# Nanobody variants against a bacterial sulfur transferase

The target is a bacterial sulfur transferase of the TIGR01244 family.

Target sequence: MLTLITLTPQLTVAPQIEPSDIEQIAGLGFKSVINNRPDGEESGQPLNQAIEQHADQLGLAYVHLPVVGGQISEAQIHQFGELLQTLPQPILAFCRTGTRSSMLWSLASQDSAMFSERLQVATKQGFKLDGLGERFAQR

Starting nanobody, numbered sequentially along the chain: QLQLVESGGGLVQAGGSMRLSCAASGSVAGRLMGWHRQAPGKQRELVAAIYRDKLPYDDSVKGRFTISRDNTKNTVYLQMNSLKVEDTAVYYCARVDLSGPPRSYWGQGTQVTVSS

Predicted starting complex, target first:
């Protein structure tokens, strides 16, 4: 079952998808996919390459930007923010649960007002982002 | 370092047409290339993109703008037809490298002004 958690009209996050979900994702109108999950986190996890191949066949822009939970770097935050500006929209970003993708989105904020707004949206959707305020302040 | 240089902007009357060019110092073939615009006081927005042989378009331009490329000249074009005053903006070309660490490259922009 494909689970979609909309953060903005332009950005939706999701838990791990399967390669076969790509047709439904394209049919819903998504133009780009960002995979924030490193390969090999769990037994039976689909390989990034398999998902990328399906996205390619359907003409979706596809980016693998893997992040390890608890180790999100400044470069990864910047790269995620740039992708949100430059990839064809709407964009679907996924990891294991969607949490890392929502953290990247929140941390990529231009200022503290935007960060507070994004954090509130993600928290309302059920993501547990405790401590992210301290991480943003350190930027 | 990849360089992107836009040209072809200027003043045009509403209803007119204009073609923008983006000359790249490196390959554009198969790359995600996009045209973006930023109107005064507004955020930059994507208006057209080309990726491999696919042409995702922004609904706001609804077939008035067409992106294309000439791989032999490393050049990307934006054909803009039926121009409206609200199309007035600085237009930027971008290339997005999707492999490895993703990276975006931007041009300096070209002004398009549509007069009524």
């Amino acid at each position: 079952m494909l689970t979609l958690i909309t953060l903005t009209p332009q950005l939706t996050v999701a838990p791990q998808i399967e390669p076969s979900d790509i047709e439904q994702i394209a049919g819903l109108g998504f133009k780009s996919v960002i995979n924030n999950r490193p390969d090999g986190e769990e037994s039976g996890q689909p390989l990034n390459q398999a998902i990328e191949q399906h996205a390619d066949q359907l003409g979706l822009a596809y980016v693998h930007l893997p992040v390890v939970g608890g180790q999100i770097s400044e470069a990864q935050i910047h790269q995620f923010g740039e992708l949100l500006q430059t990839l064809p929209q709407p964009i679907l970003a996924f990891c294991r649960t969607g949490t890392r993708s929502s953290m990247l989105w929140s941390l990529a904020s231009q200022d503290s007002a935007m960060f507070s707004e994004r954090l509130q949206v993600a928290t309302k959707q059920g993501f547990k982002l405790d401590g992210l305020g301290e991480r943003f302040a350190q930027r | 370092q990849l360089q992107l240089v836009e040209s072809g902007g200027g003043l045009v009357q509403a209803g007119g047409s204009m073609r923008l060019s983006c000359a790249a110092s490196g390959s554009v073939a198969g790359r995600l290339m996009g045209w973006h615009r930023q109107a005064p006081g507004k955020q930059r927005e994507l208006v057209a993109a080309i990726y491999r042989d696919k042409l995702p378009y922004d609904d706001s331009v609804k077939g008035r703008f067409t992106i294309s490329r000439d791989n032999t000249k490393n050049t990307v074009y934006l054909q803009m037809n039926s121009l409206k005053v609200e199309d007035t903006a600085v237009y930027y070309c971008a290339r997005v490298d999707l492999s490895g660490p993703p990276r975006s490259y931007w041009g300096q922009g070209t002004q398009v002004t549509v007069s009524s």

Every structure and outcome here is a computer prediction, with nothing measured in the lab.

## Candidate 1: R52Y

The binder's R52, in CDR2, lies against the target's D56 and forms a salt bridge with it. This mutation replaces it with tyrosine.

The candidate underperforms the starting nanobody in silico. Y52 finds no lasting contact with the target, which suggests that a neutral ring is a poor substitute for a flexible, positive side chain beside this aspartate. The starting nanobody remains the parent sequence, the best design so far and the basis for the next mutation.

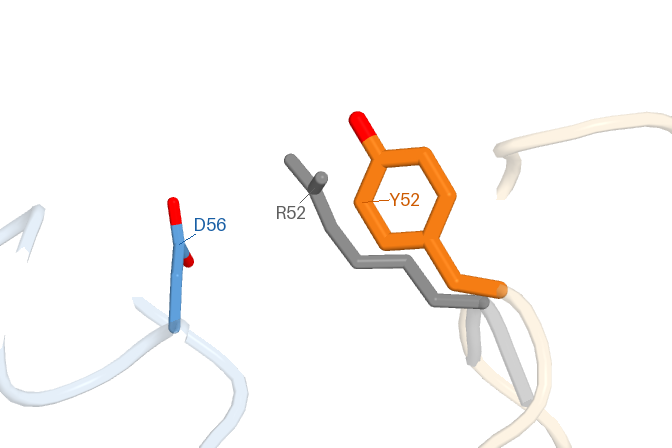
R52Y is shown near target D56, with the old side chain in gray, the new one in orange and target residues in blue. These views use one predicted model apiece and draw its polar contacts as dashes; the text follows the consensus of the predictions, so the two can differ.

## Candidate 2: S99K

In CDR3, the binder's S99 has no consistent partner on the target. Here it becomes lysine.

In silico, this candidate outperforms the parent sequence. K99 rests against the target's E52 and forms salt bridges with both E52 and D56. Elsewhere, binder Q43 gains a hydrogen bond to target Q110, while binder Y51 and L98 gain contacts with target G59 and A61, respectively. Lysine probably helps by carrying a positive charge to an acidic helix that serine cannot reach. S99K is carried forward.

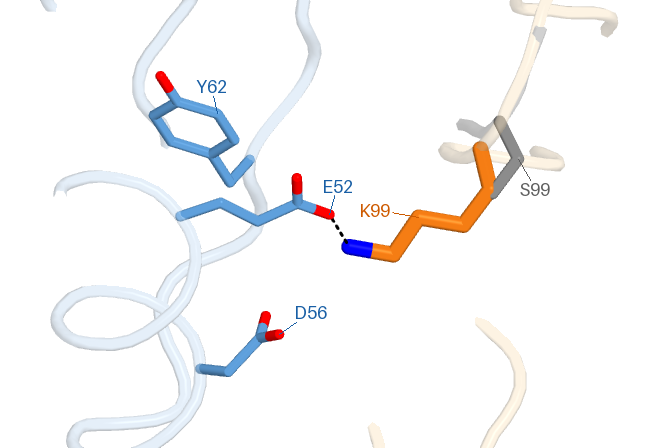
S99K is shown with target residues E52, D56 and Y62.

## Candidate 3: Y51T

The binder's Y51, in CDR2, spreads across target G59, L60 and A61, where a loop runs into a strand. The mutation substitutes the smaller threonine.

The result underperforms the parent sequence by a wide margin in silico. T51 only grazes G59 and A61. Binder L32 picks up target L87, but binder Q43 loses its hydrogen bond. The likely explanation is that threonine is too short to cover the surface beneath the aromatic ring. Y51 stays.

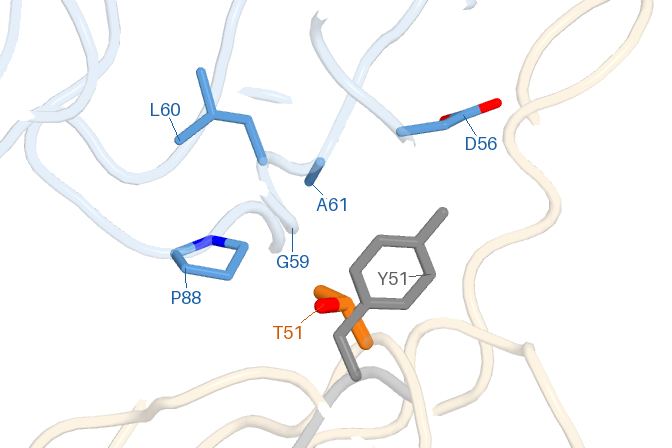
Y51T appears beside target D56, G59, L60, A61 and P88.

## Candidate 4: P56N

Asparagine replaces the binder's P56, a CDR2 residue that touches the target's loop residues K31 and P88.

The candidate matches the parent sequence in silico, or nearly so, and is not kept. N56 still meets P88, and it trades the K31 contact for a hydrogen bond to the backbone of target Q89. The gain and loss may simply cancel.

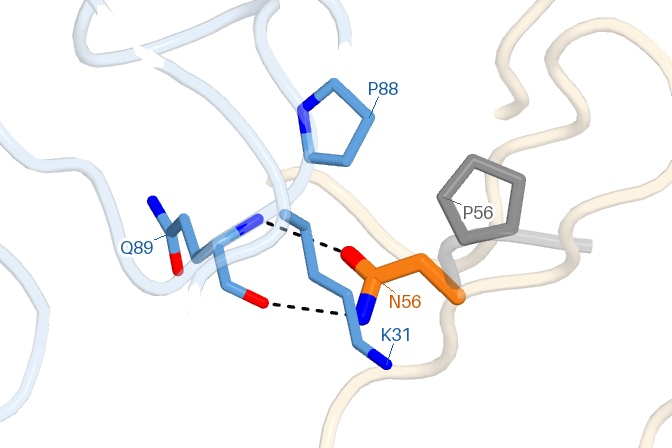
P56N is drawn with target K31, P88 and Q89.

## Candidate 5: P56D

The same binder proline, next to target K31 and P88, now becomes a negatively charged aspartate.

Computed performance is about level with the parent sequence. D56 of the binder keeps both contacts, though it forms no salt bridge with K31, and binder S104 settles against target E82. Together with the asparagine result, this suggests that the position does not depend on the proline ring. The parent sequence keeps P56.

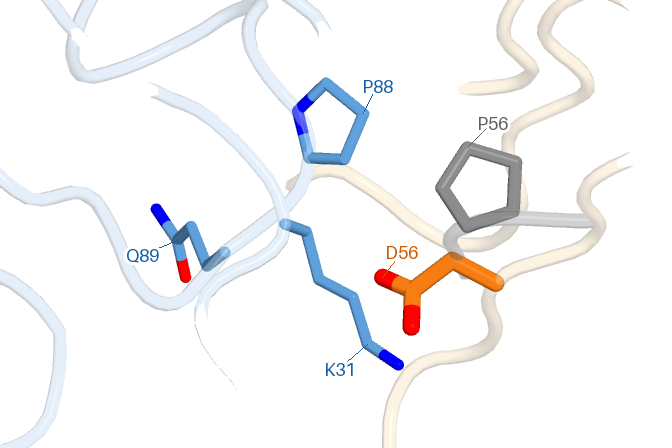
P56D is shown alongside target K31, P88 and Q89.

## Candidate 6: R52K

This mutation exchanges the binder's R52, which forms a salt bridge with target D56, for lysine.

In silico, little separates the candidate from the parent sequence, so arginine stays. K52 makes a hydrogen bond to the backbone of D56 in place of the salt bridge. Since lysine is tolerated where tyrosine is not, a long, positive side chain that reaches D56 may matter more than the exact bond it makes.

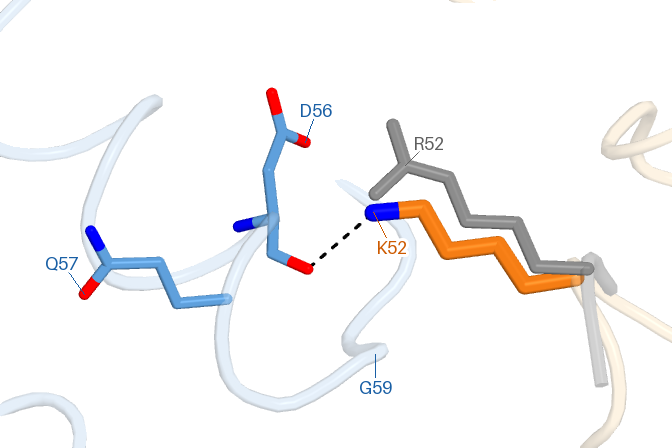
R52K appears with target D56, Q57 and G59.

## Candidate 7: G100Y

The binder's G100, in CDR3, only brushes target H64. Mutation to tyrosine adds a large aromatic side chain.

The candidate performs on a par with the parent sequence in silico. Y100 reaches target P66, and binder S104 gains a hydrogen bond to target T86. However, binder Y51 leaves target G59, and binder K99 loses both its packing against target E52 and its salt bridge to D56. The new contacts seem to come at the expense of existing ones, and G100 is retained.

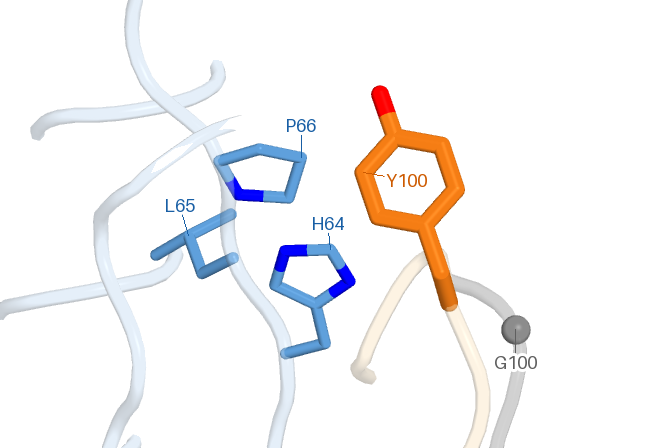
G100Y is drawn near target H64, L65 and P66.

## Candidate 8: S104V

Near the end of CDR3, the binder's S104 makes only glancing contact with E82 and T86, one turn apart on a target helix. Valine takes its place.

This mutation outperforms the parent sequence in silico. V104 fits against both helix residues, and binder R52 gains a contact with target G59. Valine's compact, branched side chain plausibly suits the nonpolar parts of these polar residues: the methylene groups of glutamate and the methyl group of threonine. The parent sequence now carries S99K and S104V.

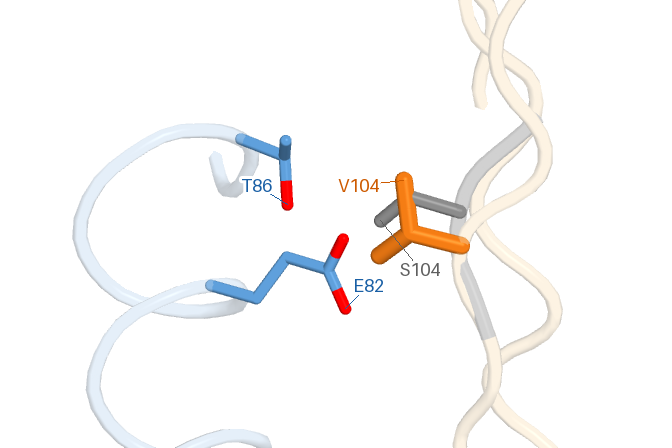
S104V is shown with target E82 and T86.

## Candidate 9: K54R

The binder's K54, in CDR2, lightly touches target L58. It is changed to arginine, which preserves the charge.

The prediction shows no clear difference from the parent sequence. R54 now lies against target G59, while binder R52 loses its own contact there. One arginine appears to take over from the other without a net benefit, and the mutation is set aside.

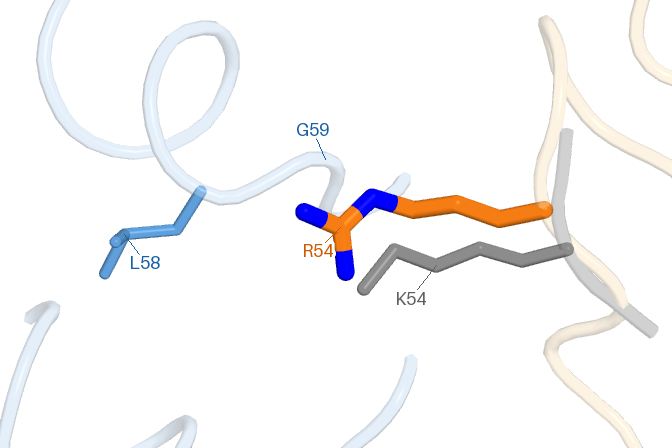
K54R appears next to target L58 and G59.

## Candidate 10: K99D

In the parent sequence, K99 of CDR3 forms salt bridges with target E52 and D56. Aspartate reverses its charge and shortens the side chain.

In silico, the candidate underperforms. Both salt bridges disappear, D99 places a negative charge near target E52, and binder R52 loses target G59. Lost attraction and added repulsion probably both contribute. Lysine does better than either serine or aspartate here, as expected opposite an acidic patch, and it stays.

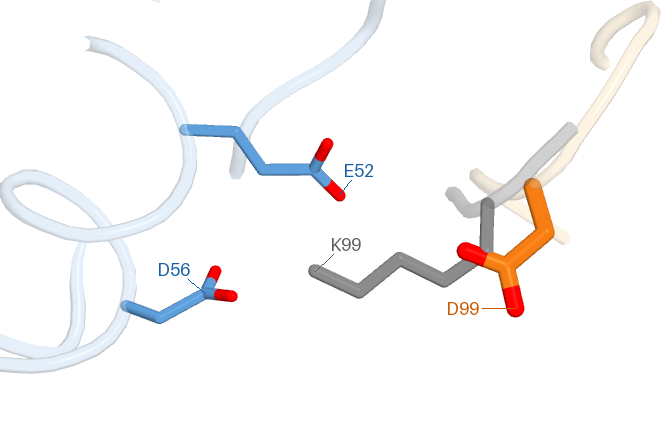
K99D is drawn with target E52 and D56.

## Candidate 11: V96L

The binder's V96, early in CDR3, sits against target T86. Leucine adds a carbon and moves the branch point outward.

The candidate underperforms the parent sequence in silico, even though L96 keeps T86 and also reaches target L87. Binder R52 loses target G59, but that also happens with K54R at no clear cost. The contacts therefore do not explain the result, although leucine may fit the available space less comfortably. V96 is retained.

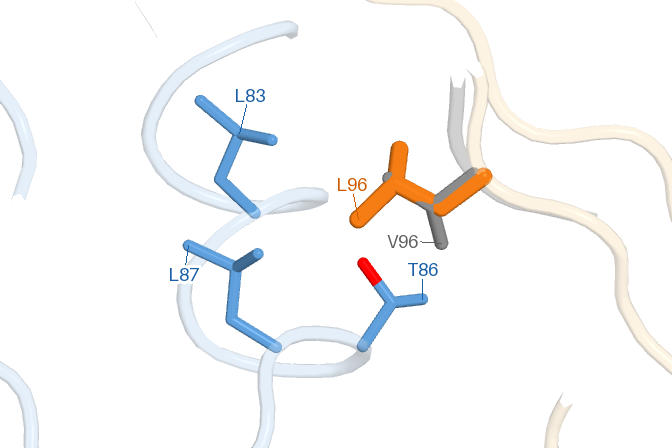
V96L is shown among target L83, T86 and L87.

## Candidate 12: L98I

In CDR3, the binder's L98 covers A61 and V63 on a target strand. It is replaced by its isomer, isoleucine.

Candidate and parent sequence come out roughly even in silico. I98 touches the same strand residues, while binder R52 loses target G59. This small hydrophobic patch seems to accept either branching pattern at this size. With no gain, L98 stays.

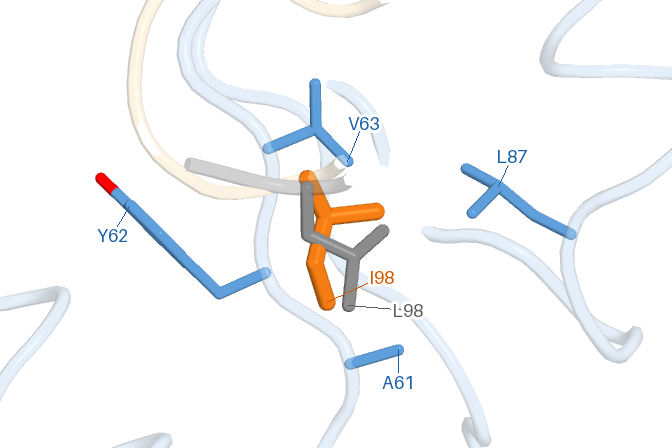
L98I appears with target A61, Y62, V63 and L87.

## Candidate 13: R52I

In the current parent sequence, R52 forms a salt bridge with target D56, hydrogen bonds to its backbone and touches G59. The mutation puts isoleucine at this CDR2 position.

The variant underperforms in silico and is dropped. I52 makes no persistent contact with the target. Isoleucine and tyrosine both lose D56 and fare worse, whereas lysine keeps a link and holds level, so reach combined with a positive tip is the likely requirement.

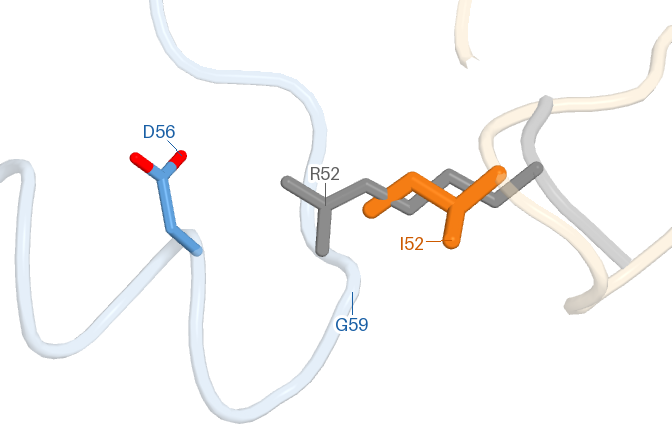
R52I is drawn beside target D56 and G59.

## Candidate 14: L32I

The binder's L32, in CDR1, leans on target P88. Here it becomes isoleucine.

Compared with the parent sequence, the candidate underperforms in silico. I32 still touches P88, and the contacts offer no explanation. Branching closer to the backbone might disturb the local fit, but that is conjecture. An exchange tolerated at binder position 98 thus carries a cost here, and L32 is kept.

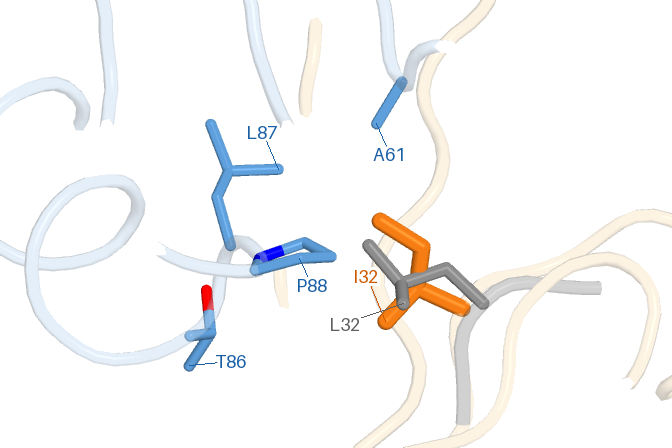
L32I is shown with target A61, T86, L87 and P88.

## Candidate 15: V104Y

V104 of the binder's CDR3 rests on target E82 and T86. This mutation enlarges it to tyrosine.

The candidate heavily underperforms the parent sequence in silico. Y104 keeps both contacts, touches target L83 and hydrogen bonds to that residue's backbone. Elsewhere, however, binder W106 loses its hydrogen bond to target E82, and binder P102 and R52 part from target L65 and G59, respectively. The ring probably makes room for itself by shifting the surrounding interface. Valine stays.

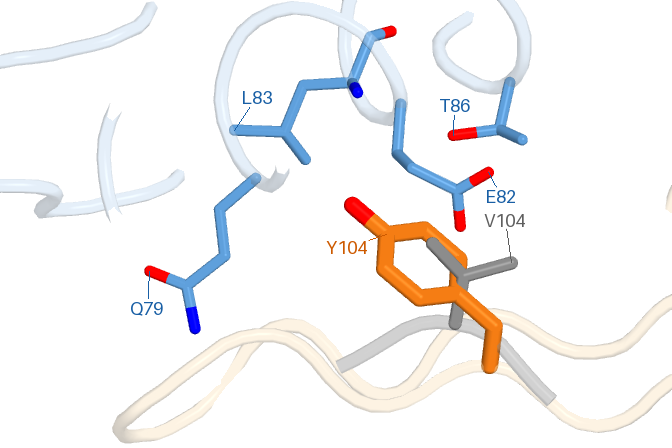
V104Y appears alongside target Q79, E82, L83 and T86.

## Candidate 16: V104G

The same binder valine, in contact with target E82 and T86, is now reduced to glycine.

In silico, this design underperforms the parent sequence by a large margin and is not kept. G104 offers only a backbone hydrogen bond to E82. Binder L46 gains target P88, but binder Y51 and R52 both lose target G59, and K99 loses its salt bridge to target D56. With serine and tyrosine also behind valine, the site appears to need modest nonpolar bulk, perhaps to keep the whole binder seated.

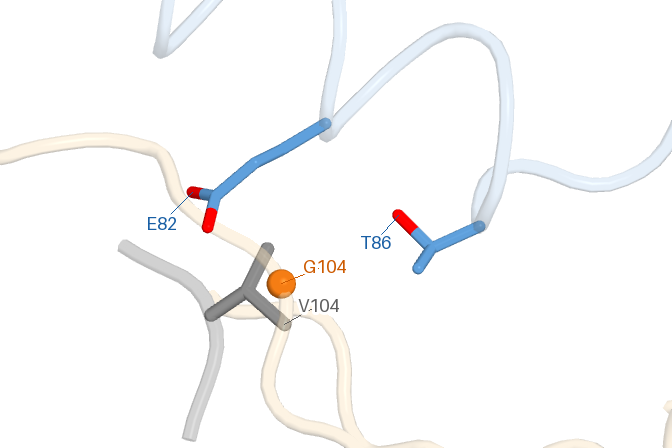
V104G is drawn with target E82 and T86.

## Candidate 17: L98Y

Tyrosine replaces the binder's L98, the CDR3 residue lying over target A61 and V63.

The mutation sharply underperforms the parent sequence in silico. Y98 retains V63 but loses A61. Binder R52 also loses its contact with target G59 and its hydrogen bond to the D56 backbone, and binder K99 loses its salt bridge to target E52. Given that isoleucine is tolerated, tyrosine is probably too large or too polar for this patch. L98 is retained.

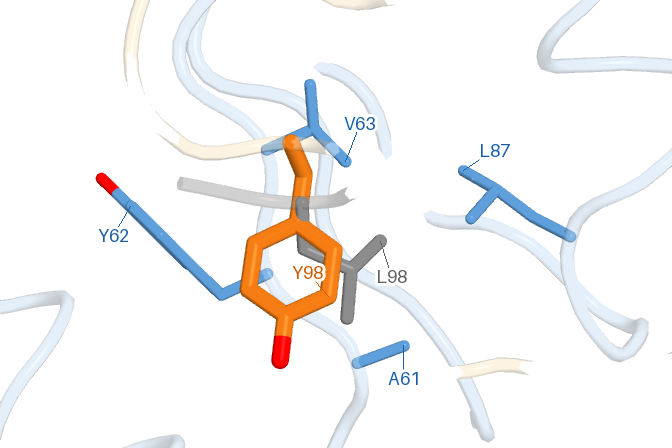
L98Y is shown near target A61, Y62, V63 and L87.

## The final design: S99K and S104V

The best design overall is candidate 8, which carries S99K and S104V. It far outperforms the starting nanobody in silico, and its interface is predicted with confidence.

Final sequence: QLQLVESGGGLVQAGGSMRLSCAASGSVAGRLMGWHRQAPGKQRELVAAIYRDKLPYDDSVKGRFTISRDNTKNTVYLQMNSLKVEDTAVYYCARVDLKGPPRVYWGQGTQVTVSS

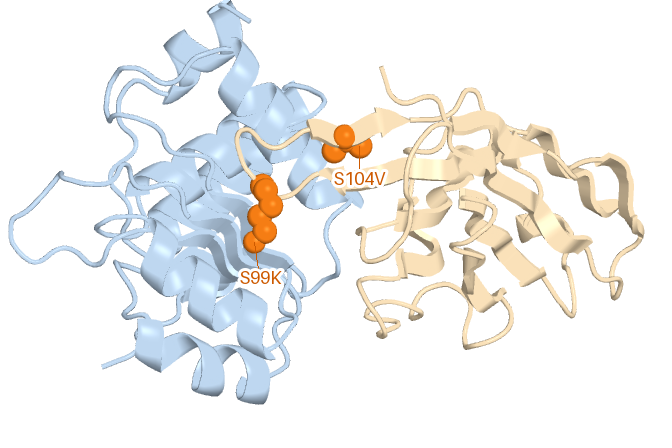
The whole final complex is shown with the target in pale blue, the binder in pale orange and the side chains from S99K and S104V as orange spheres.

## What this target wants from a binder

Opposite the target's acidic E52 and D56, the predictions favor long, positive side chains: lysine at binder position 99 and arginine or lysine at 52. Over the neighboring loop and strand, they favor the broad ring of binder Y51 on target G59 and A61, and leucine or isoleucine at binder position 98 on target A61 and V63.

Along the target helix bearing E82, L83 and T86, the modelled preference is for compact nonpolar residues, with valine at binder positions 96 and 104. Binder H36, P102 and W106 also contact this helix, although no candidate tests them. At target P88, leucine is favored over isoleucine at binder position 32, while binder position 56 accepts proline, asparagine or aspartate.

In the binder, the predictions argue against a negative charge at 99, tyrosine or isoleucine at 52, and leucine at 96. The largest computed penalties follow large changes in size: shrinking Y51, removing the side chain at 104, or placing tyrosine at 98 or 104. They favor side chains that fill their own site while leaving the rest of the interface in place.